Redesigning a minibinder against ribosomal protein uL29

The starting design was an 81-residue minibinder that rested its first and third helices against a helical surface of the large ribosomal subunit protein uL29 from Actinomycetes. The structures and binding effects described here, however plausible, were all computed rather than measured.

Target sequence: MALGSDDKTMEDLRGMDDQGLRDALAEAKQELFNLRFQSATGQMTNSSRLKAVRKDIARIYTEMRERELNIGRSPQEA

Starting binder sequence: SNEEIKDIMNEMLEDFIEQHSGLPKSAVTTAATAMTKSFKKILKEAEEDDETFDDALDRIIDAYDEAQIILIREILKLANS

Modelled complex:
């Protein structure tokens, strides 16, 4: 499932469990490879889609880091 | 923060190799080597400049993306030789 636009992707990610984030990350990495392969073989590549996929990867890593910081450090505002 | 960046770099390198384990080893190695070289530069510069996590992450993703381009280029060279 492709993630939404830049405006609402973080809300979608926060609603996912940890496994859902890992699955989304793997899908995004595969899509990035597919888009780059299409470009290299002379097929048209949608630059907006490529940029969106790269942003998805960044946002997924950011969300996983935020969860790690909340879980793995001293409780402050539990 | 440097540890978090290193953890992401290690994960992306491992994922890259695993994702492409069925492709020619020479091509994967060439691309992974280029990615590792870029990661070392990113880490060094992040330590010197107090770069934000978000900015460092963007550079890491850039290096991963470039490694995929290199990998594909190497594969096509082998196929077209």
């Amino acid at each position: 499932m492709a993630l939404g636009s830049d405006d609402k992707t973080m809300e979608d990610l926060r609603g996912m469990d940890d496994q859902g984030l890992r699955d989304a990350l793997a899908e995004a990495k595969q899509e990035l490879f597919n888009l780059r392969f299409q470009s290299a073989t002379g097929q048209m590549t949608n630059s907006s889609r490529l940029k969106a996929v790269r942003k998805d990867i960044a946002r997924i890593y950011t969300e996983m880091r935020e969860r790690e910081l909340n879980i793995g450090r001293s409780p402050q505002e539990a | 923060s440097n540890e978090e960046i290193k953890d992401i770099m290690n994960e992306m390198l491992e994922d890259f190799i695993e994702q492409h384990s069925g492709l020619p080893k020479s091509a994967v190695t060439t691309a992974a080597t280029a990615m590792t070289k870029s990661f070392k530069k990113i880490l060094k510069e992040a330590e010197e400049d107090d770069e934000t996590f978000d900015d460092a992450l963007d550079r890491i993703i850039d290096a991963y993306d470039e490694a995929q381009i290199i990998l594909i280029r190497e594969i096509l060279k082998l196929a077209n030789s």

On the binder's first helix, Ile8, Glu11 and Met12 gathered around target Tyr61. Binder Glu4 and Asp15 formed salt bridges with target Arg65 and Lys29, respectively, and binder His20 leaned on target Phe33. The third helix laid a largely hydrophobic stripe across the site, from binder Phe53 beside target Arg65 to binder Ile72 beside target Phe33 and Phe37. Midway along it, binder Asp62 and Asp65 met the target's Arg54, with Asp65 also reaching the target's Arg36. This design served as the first lead.

The first variant, I61Q/D62G, changed two neighbors on the third helix. Binder Ile61 had nestled against target Arg54, Ile57 and Ala58, while Asp62 had paired with that same arginine. In silico, the variant's affinity declined sharply relative to the current lead. No bound arrangement could be modelled with confidence. Losing a hydrophobic contact, losing a salt bridge and placing a flexible glycine in a helix could each have contributed.

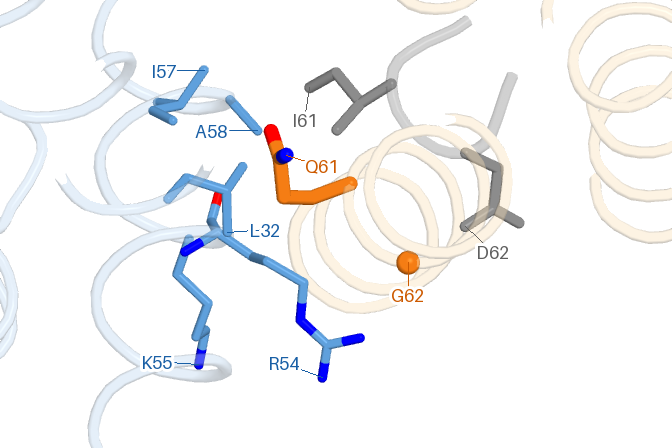
I61Q/D62G near target Leu32, Arg54, Lys55, Ile57 and Ala58, with old side chains in gray, new ones in orange and target residues in blue. Only one of the repeated predictions is pictured each time, with dashes for its possible hydrogen bonds; the text follows the consensus of the predictions, so the two can differ.

I75L altered a residue farther along the third helix, where the isoleucine had made no lasting contact with the target. For the binder carrying it, the predicted association was strongly disfavored relative to the current lead. The leucine made no lasting contact either, so the interface contacts did not explain the result.

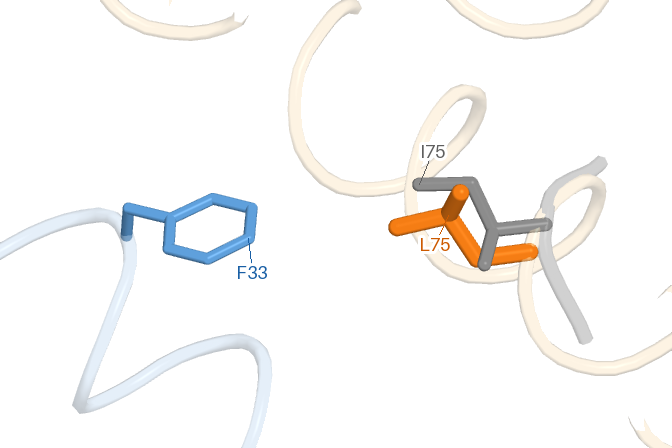
The I75L substitution, shown with target Phe33.

D15T replaced the first-helix aspartate that had formed a salt bridge with target Lys29. After this substitution, the binder was predicted to show a large loss in affinity relative to the current lead. Its placement on the target became uncertain. Threonine is uncharged and less comfortable in helices than many residues, and the missing charge pair seemed the simplest explanation.

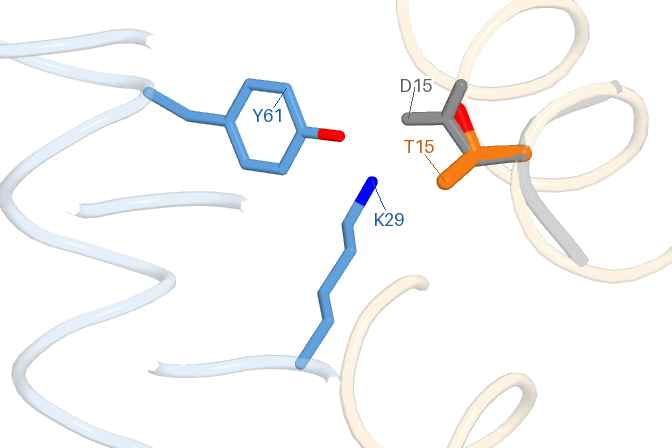
The D15T variant laid onto the earlier design's pose, beside target Lys29 and Tyr61.

D58L/Y64R changed two third-helix residues. Binder Asp58 had only grazed target Arg54 and Ala58, whereas binder Tyr64 had rested on target Lys29 and Leu32. The variant's computed affinity fell far below that of the current lead, and no reliable complex emerged. An arginine at position 64 may have traded aromatic packing for repulsion from the target's lysine, although its effect could not be separated from that of D58L.

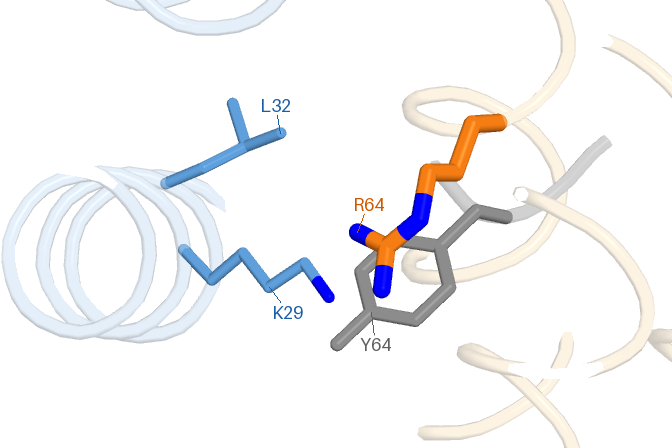
The Y64R substitution beside target Lys29 and Leu32.

D62Y put an aromatic ring in place of the third-helix aspartate that had paired with target Arg54. The modelled association was disfavored relative to the current lead. The tyrosine found no steady partner on the target, which suggested that the salt bridge had been useful and that extra bulk could not stand in for it.

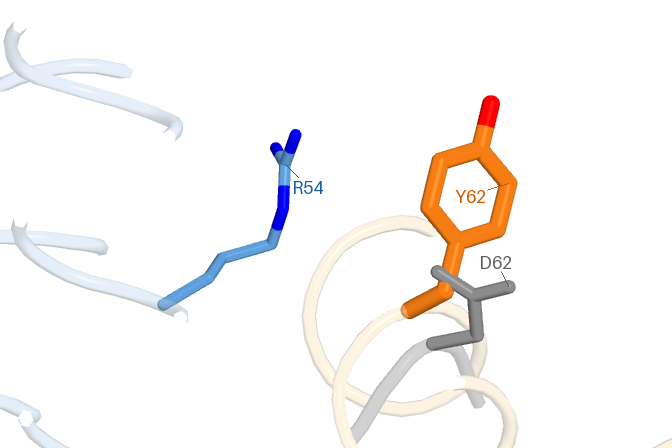
The D62Y substitution next to target Arg54.

E4Y/F53Q changed two binder residues that had lain against target Arg65: Glu4 on the first helix, which also formed a salt bridge with it, and Phe53 on the third. The expected affinity was on par with that of the current lead, which was kept. Binder Tyr4 now lay against the arginine, and Gln53 hydrogen-bonded to it. The two positions had roughly exchanged aromatic and polar roles, perhaps leaving the arginine about equally well served.

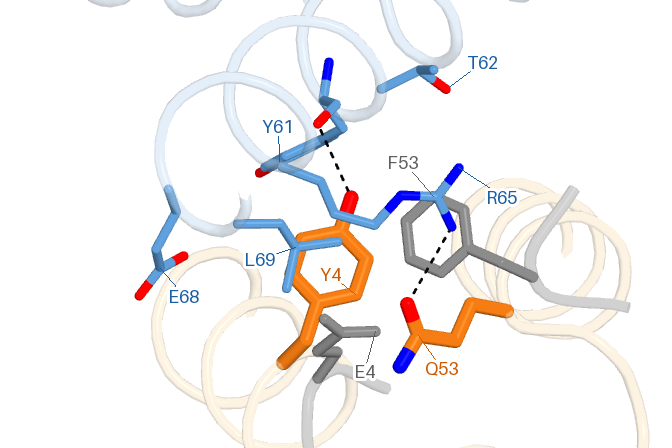
E4Y/F53Q with target Tyr61, Thr62, Arg65, Glu68 and Leu69.

M12I/D62K combined a change at binder Met12, which had touched target Tyr61, with a charge reversal at binder Asp62, the partner of target Arg54. In silico, affinity dropped steeply relative to the current lead. Ile12 still touched the tyrosine, but Lys62 only brushed the arginine, against which binder Asp65 now packed. Replacing a salt bridge with two like charges was a likely cost, though the branched isoleucine may have added to it.

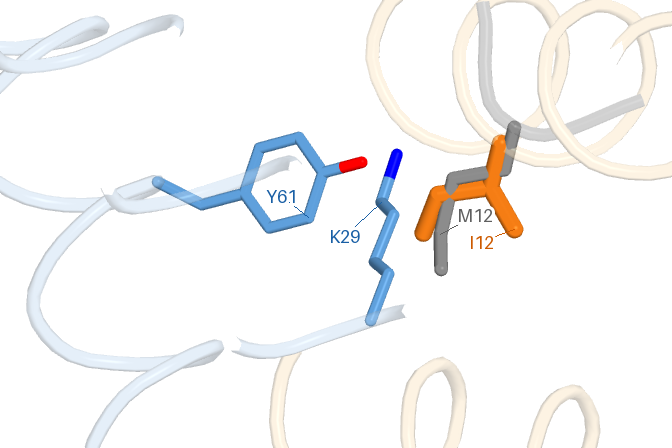
The M12I substitution beside target Lys29 and Tyr61.

E11W placed a tryptophan on the first helix, where the glutamate had leaned on target Tyr61. For this binder, association was predicted to be heavily disfavored relative to the current lead. The tryptophan spread across target Tyr61, Met64, Arg65 and Glu68. Binder Asp15 gained a hydrogen bond to target Tyr61, and binder Gln68 reached target Leu32, but binder Leu57 and Asp65 lost their respective packing against those two residues. The large ring may have made its contacts at the expense of the third helix's fit.

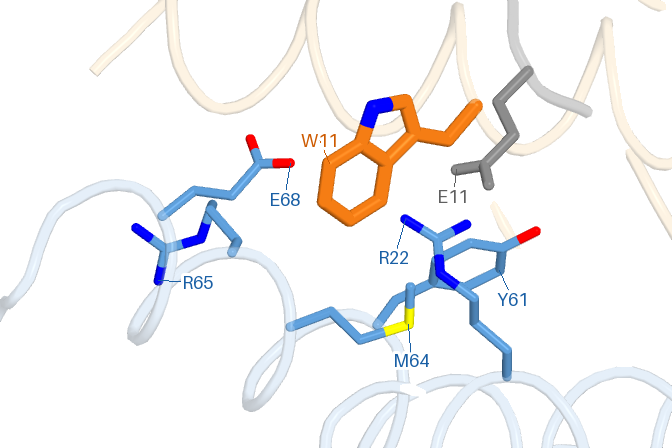
E11W among target Arg22, Tyr61, Met64, Arg65 and Glu68.

D7K reversed the charge of a first-helix residue that had made no consistent contact with the target. After this substitution, the binder showed a predicted gain in affinity over the current lead. Lys7 formed a salt bridge with target Glu68, probably because it had both the reach and the positive charge that aspartate lacked. The D7K design became the current lead, and the substitution was carried forward.

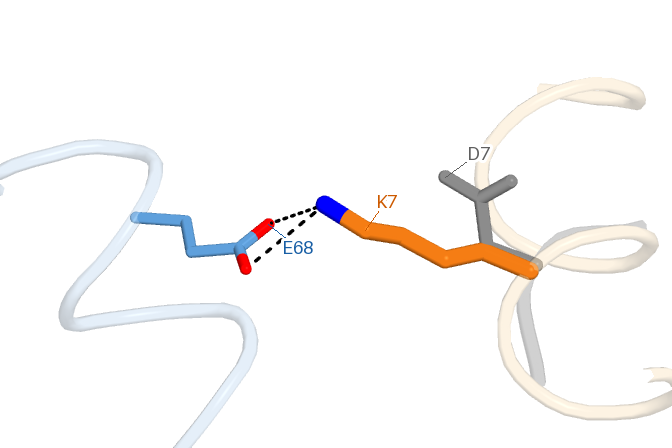
The D7K substitution opposite target Glu68.

D65V removed a well-connected aspartate from the third helix, one that had touched target Leu32 and formed salt bridges with target Arg36 and Arg54. The variant's computed affinity declined greatly relative to the current lead, and its bound position could not be established. Valine might have suited the leucine, but it offered nothing to balance the charge of the arginines, which was the likely problem.

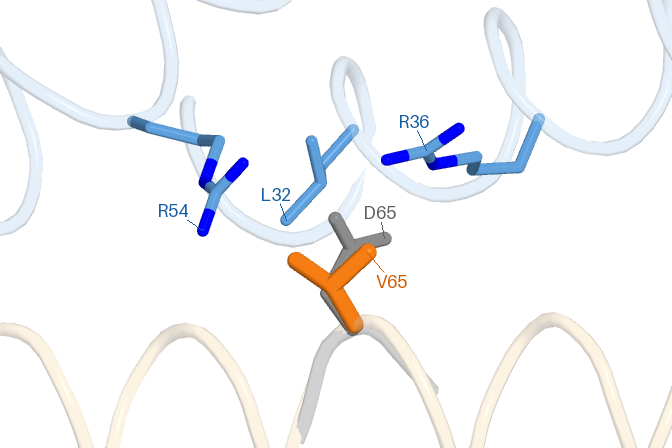
D65V with target Leu32, Arg36 and Arg54.

I61L made a conservative change where the binder's isoleucine had fitted against target Arg54, Ile57 and Ala58. The modelled association was less favorable than the current lead's. Leucine kept the arginine and alanine contacts but no longer reached target Ile57. Elsewhere, binder Gln19 met target Lys29, and binder Asp58 gained a salt bridge and a backbone hydrogen bond with target Arg54. However, packing was lost between binder Asp65 and target Leu32, and between binder Ile69 and target Arg36. Isoleucine's particular shape apparently helped to seat the helix.

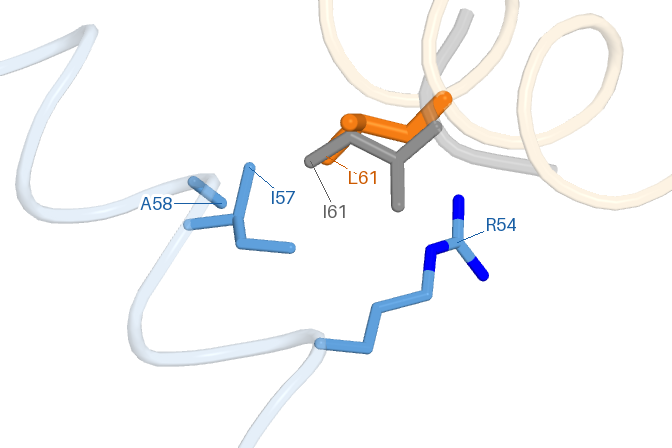
The I61L substitution against target Arg54, Ile57 and Ala58.

I69D introduced an acid where the third-helix isoleucine had lain along target Arg36. The binder was predicted to lose affinity relative to the current lead. Despite the opposite charges, Asp69 formed no stable contact. Arginine has a hydrocarbon stem as well as a charged tip, and this position seemed better placed for nonpolar packing than for a salt bridge.

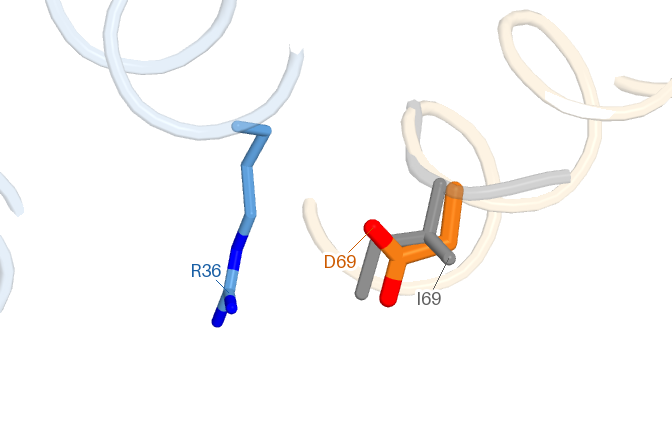
The I69D substitution alongside target Arg36.

I8F/I72L changed one isoleucine on each contacting helix. Binder Ile8 had touched target Tyr61, and binder Ile72 had sat among target Phe33, Arg36 and Phe37. In silico, affinity fell far short of the current lead's, with no trustworthy binding arrangement. Both replacements were hydrophobic, which pointed to size or shape, but this pair alone could not show which change mattered.

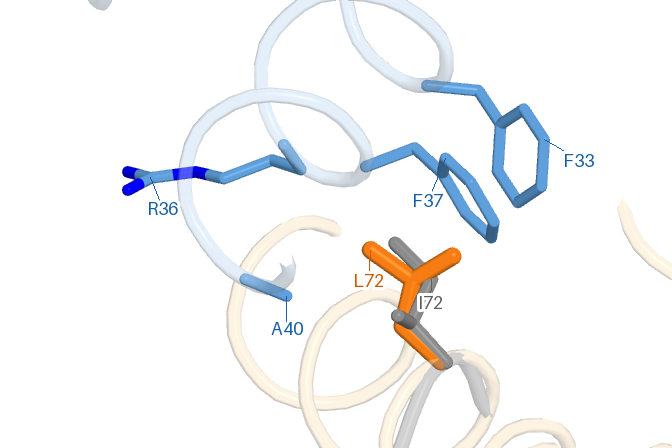
I72L near target Phe33, Arg36, Phe37 and Ala40, with the variant laid onto the earlier design's pose.

I61D/I72Q made two third-helix positions polar. The first had contacted target Arg54, Ile57 and Ala58, and the second target Phe33, Arg36 and Phe37. For the binder carrying both, predicted association was strongly disfavored relative to the current lead. It could not be placed confidently on the target. Polar side chains presumably covered these oily patches poorly, even with arginines nearby, though the share of each substitution remained unknown.

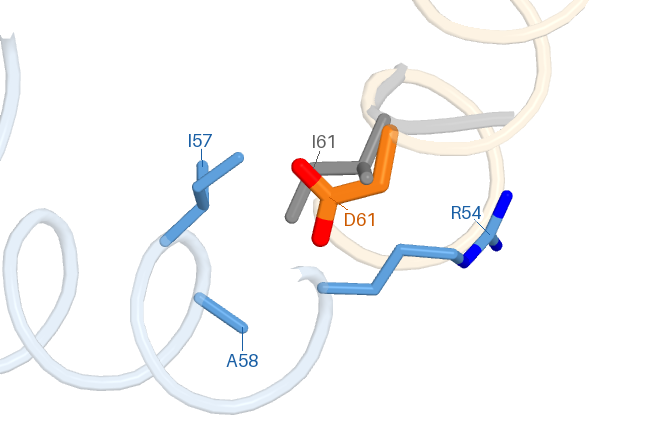
I61D near target Arg54, Ile57 and Ala58, with the variant laid onto the earlier design's pose.

H20I replaced the first-helix histidine that had rested against target Phe33. The binder showed a large computed loss in affinity relative to the current lead. Ile20 had no persistent contact with the target, although binder Asp65 gained packing against target Arg54. The flat histidine ring may have met the phenylalanine in a way that a branched aliphatic side chain could not.

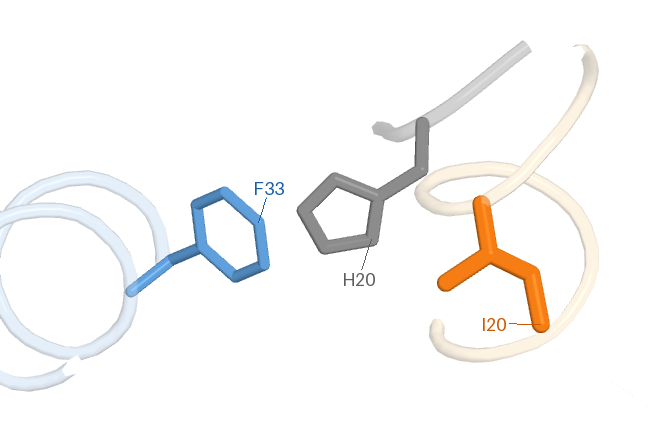
The H20I substitution beside target Phe33.

E11D/Q19M changed two first-helix residues. In the current lead, binder Glu11 formed a salt bridge with target Arg22, while binder Gln19 only skimmed target Lys29, Gln30 and Phe33. In silico, the variant's affinity improved over the current lead. Asp11 kept the salt bridge, added one to target Lys29, and both packed against and hydrogen-bonded to target Tyr61. Met19 settled against target Lys29 and Gln30. A better-placed acid, the added packing or both could have explained the gain. This variant became the current lead, carrying both substitutions forward with D7K.

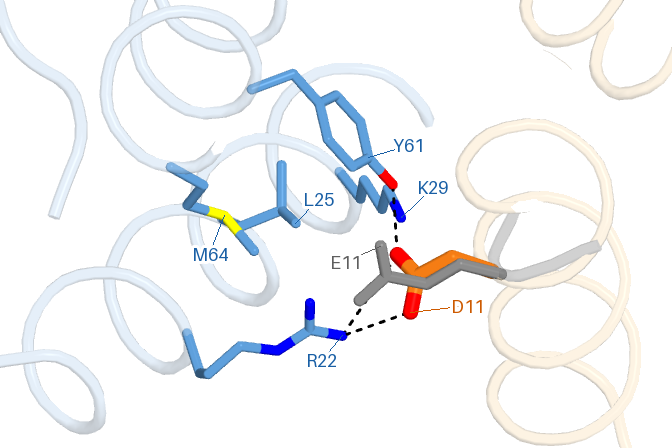
E11D among target Arg22, Leu25, Lys29, Tyr61 and Met64.

I8L/M12D altered two hydrophobic binder residues that had both touched target Tyr61. The modelled association was disfavored relative to the current lead. Both replacements still touched the tyrosine, and Asp12 added a hydrogen bond to it and a salt bridge to target Lys29. Meanwhile, binder Asp11 lost those same polar interactions and its salt bridge to target Arg22. The adjacent acids appeared to compete for partners, although a cost from I8L could not be excluded.

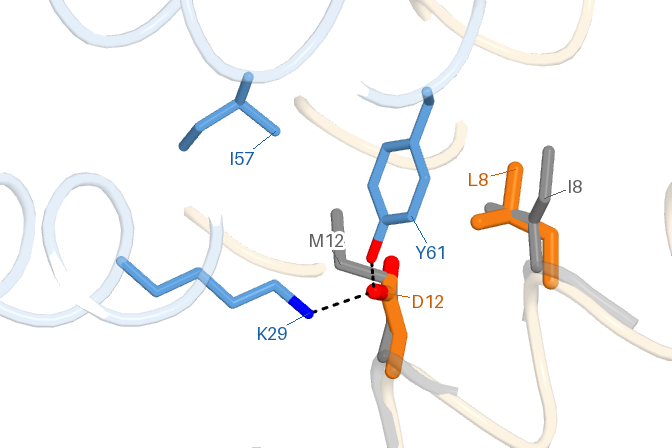
I8L/M12D with target Lys29, Ile57 and Tyr61.

I8F, this time on its own, enlarged the binder isoleucine that had lain against target Tyr61. The binder was predicted to suffer a large loss in affinity relative to the current lead, and no dependable complex was found. The ring may have been too bulky for the space beside the tyrosine. This suggested that I8F could have been enough to explain the earlier I8F/I72L result, leaving the effect of I72L unresolved.

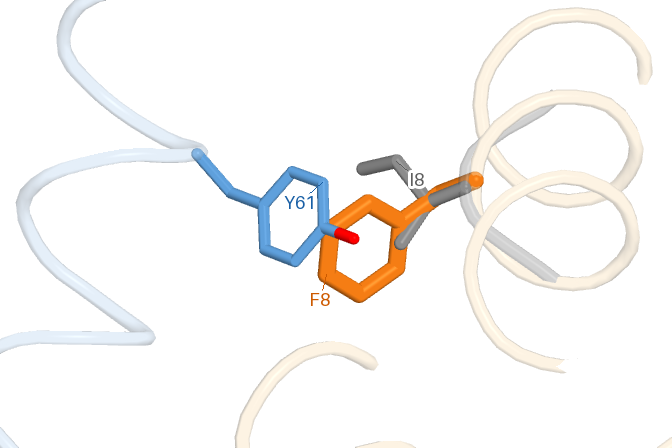
The I8F variant laid onto the earlier design's pose, beside target Tyr61.

The best design overall carried D7K/E11D/Q19M, all on the first helix. It was predicted to bind better than the starting design, and its interface was modelled with confidence.

Final binder sequence: SNEEIKKIMNDMLEDFIEMHSGLPKSAVTTAATAMTKSFKKILKEAEEDDETFDDALDRIIDAYDEAQIILIREILKLANS

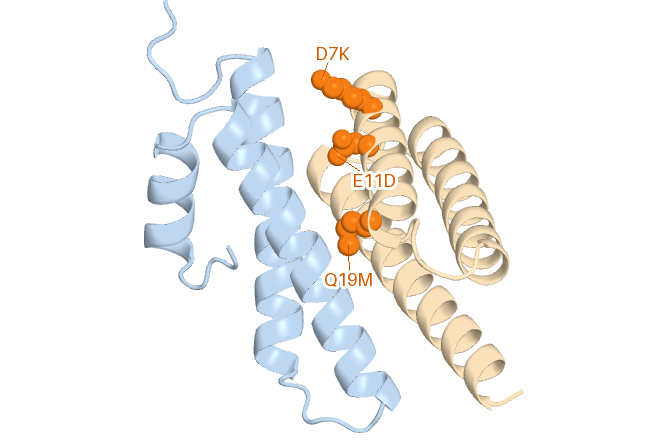
The whole final complex, with the target in pale blue, the binder in pale orange and the side chains changed by D7K/E11D/Q19M as orange spheres.

Taken together, the predictions favored a binder that matched this target's charges and fitted its hydrophobic patches closely. Aspartates at binder positions 11 and 15 faced target Arg22 and Lys29, those at 62 and 65 served the patch formed by target Arg36 and Arg54, and a lysine at 7 reached target Glu68. For packing, the favored design used binder Ile8, Met12 and Leu57 around target Tyr61, binder Ile61 against target Ile57 and Ala58, and binder Tyr64 over target Lys29 and Leu32. Binder His20, Gln68, Ile69 and Ile72 covered the region of target Phe33, Arg36 and Phe37. Binder Met19 added packing on target Lys29 and Gln30, though it was only assessed together with Asp11, and binder positions 4 and 53 tolerated a joint exchange of polar and aromatic roles.

The predictions argued against removing the binder's paired acids, making its positions 61 or 69 polar, giving up the ring at 20, or placing large aromatics at 8 or 11. More tentatively, they disfavored a second acid at 12 beside Asp11. Even exchanging isoleucine for leucine lowered predicted affinity at binder positions 61 and 75, so conservative substitutions were no guarantee of safety. New contacts were favored only when the existing ones stayed in place.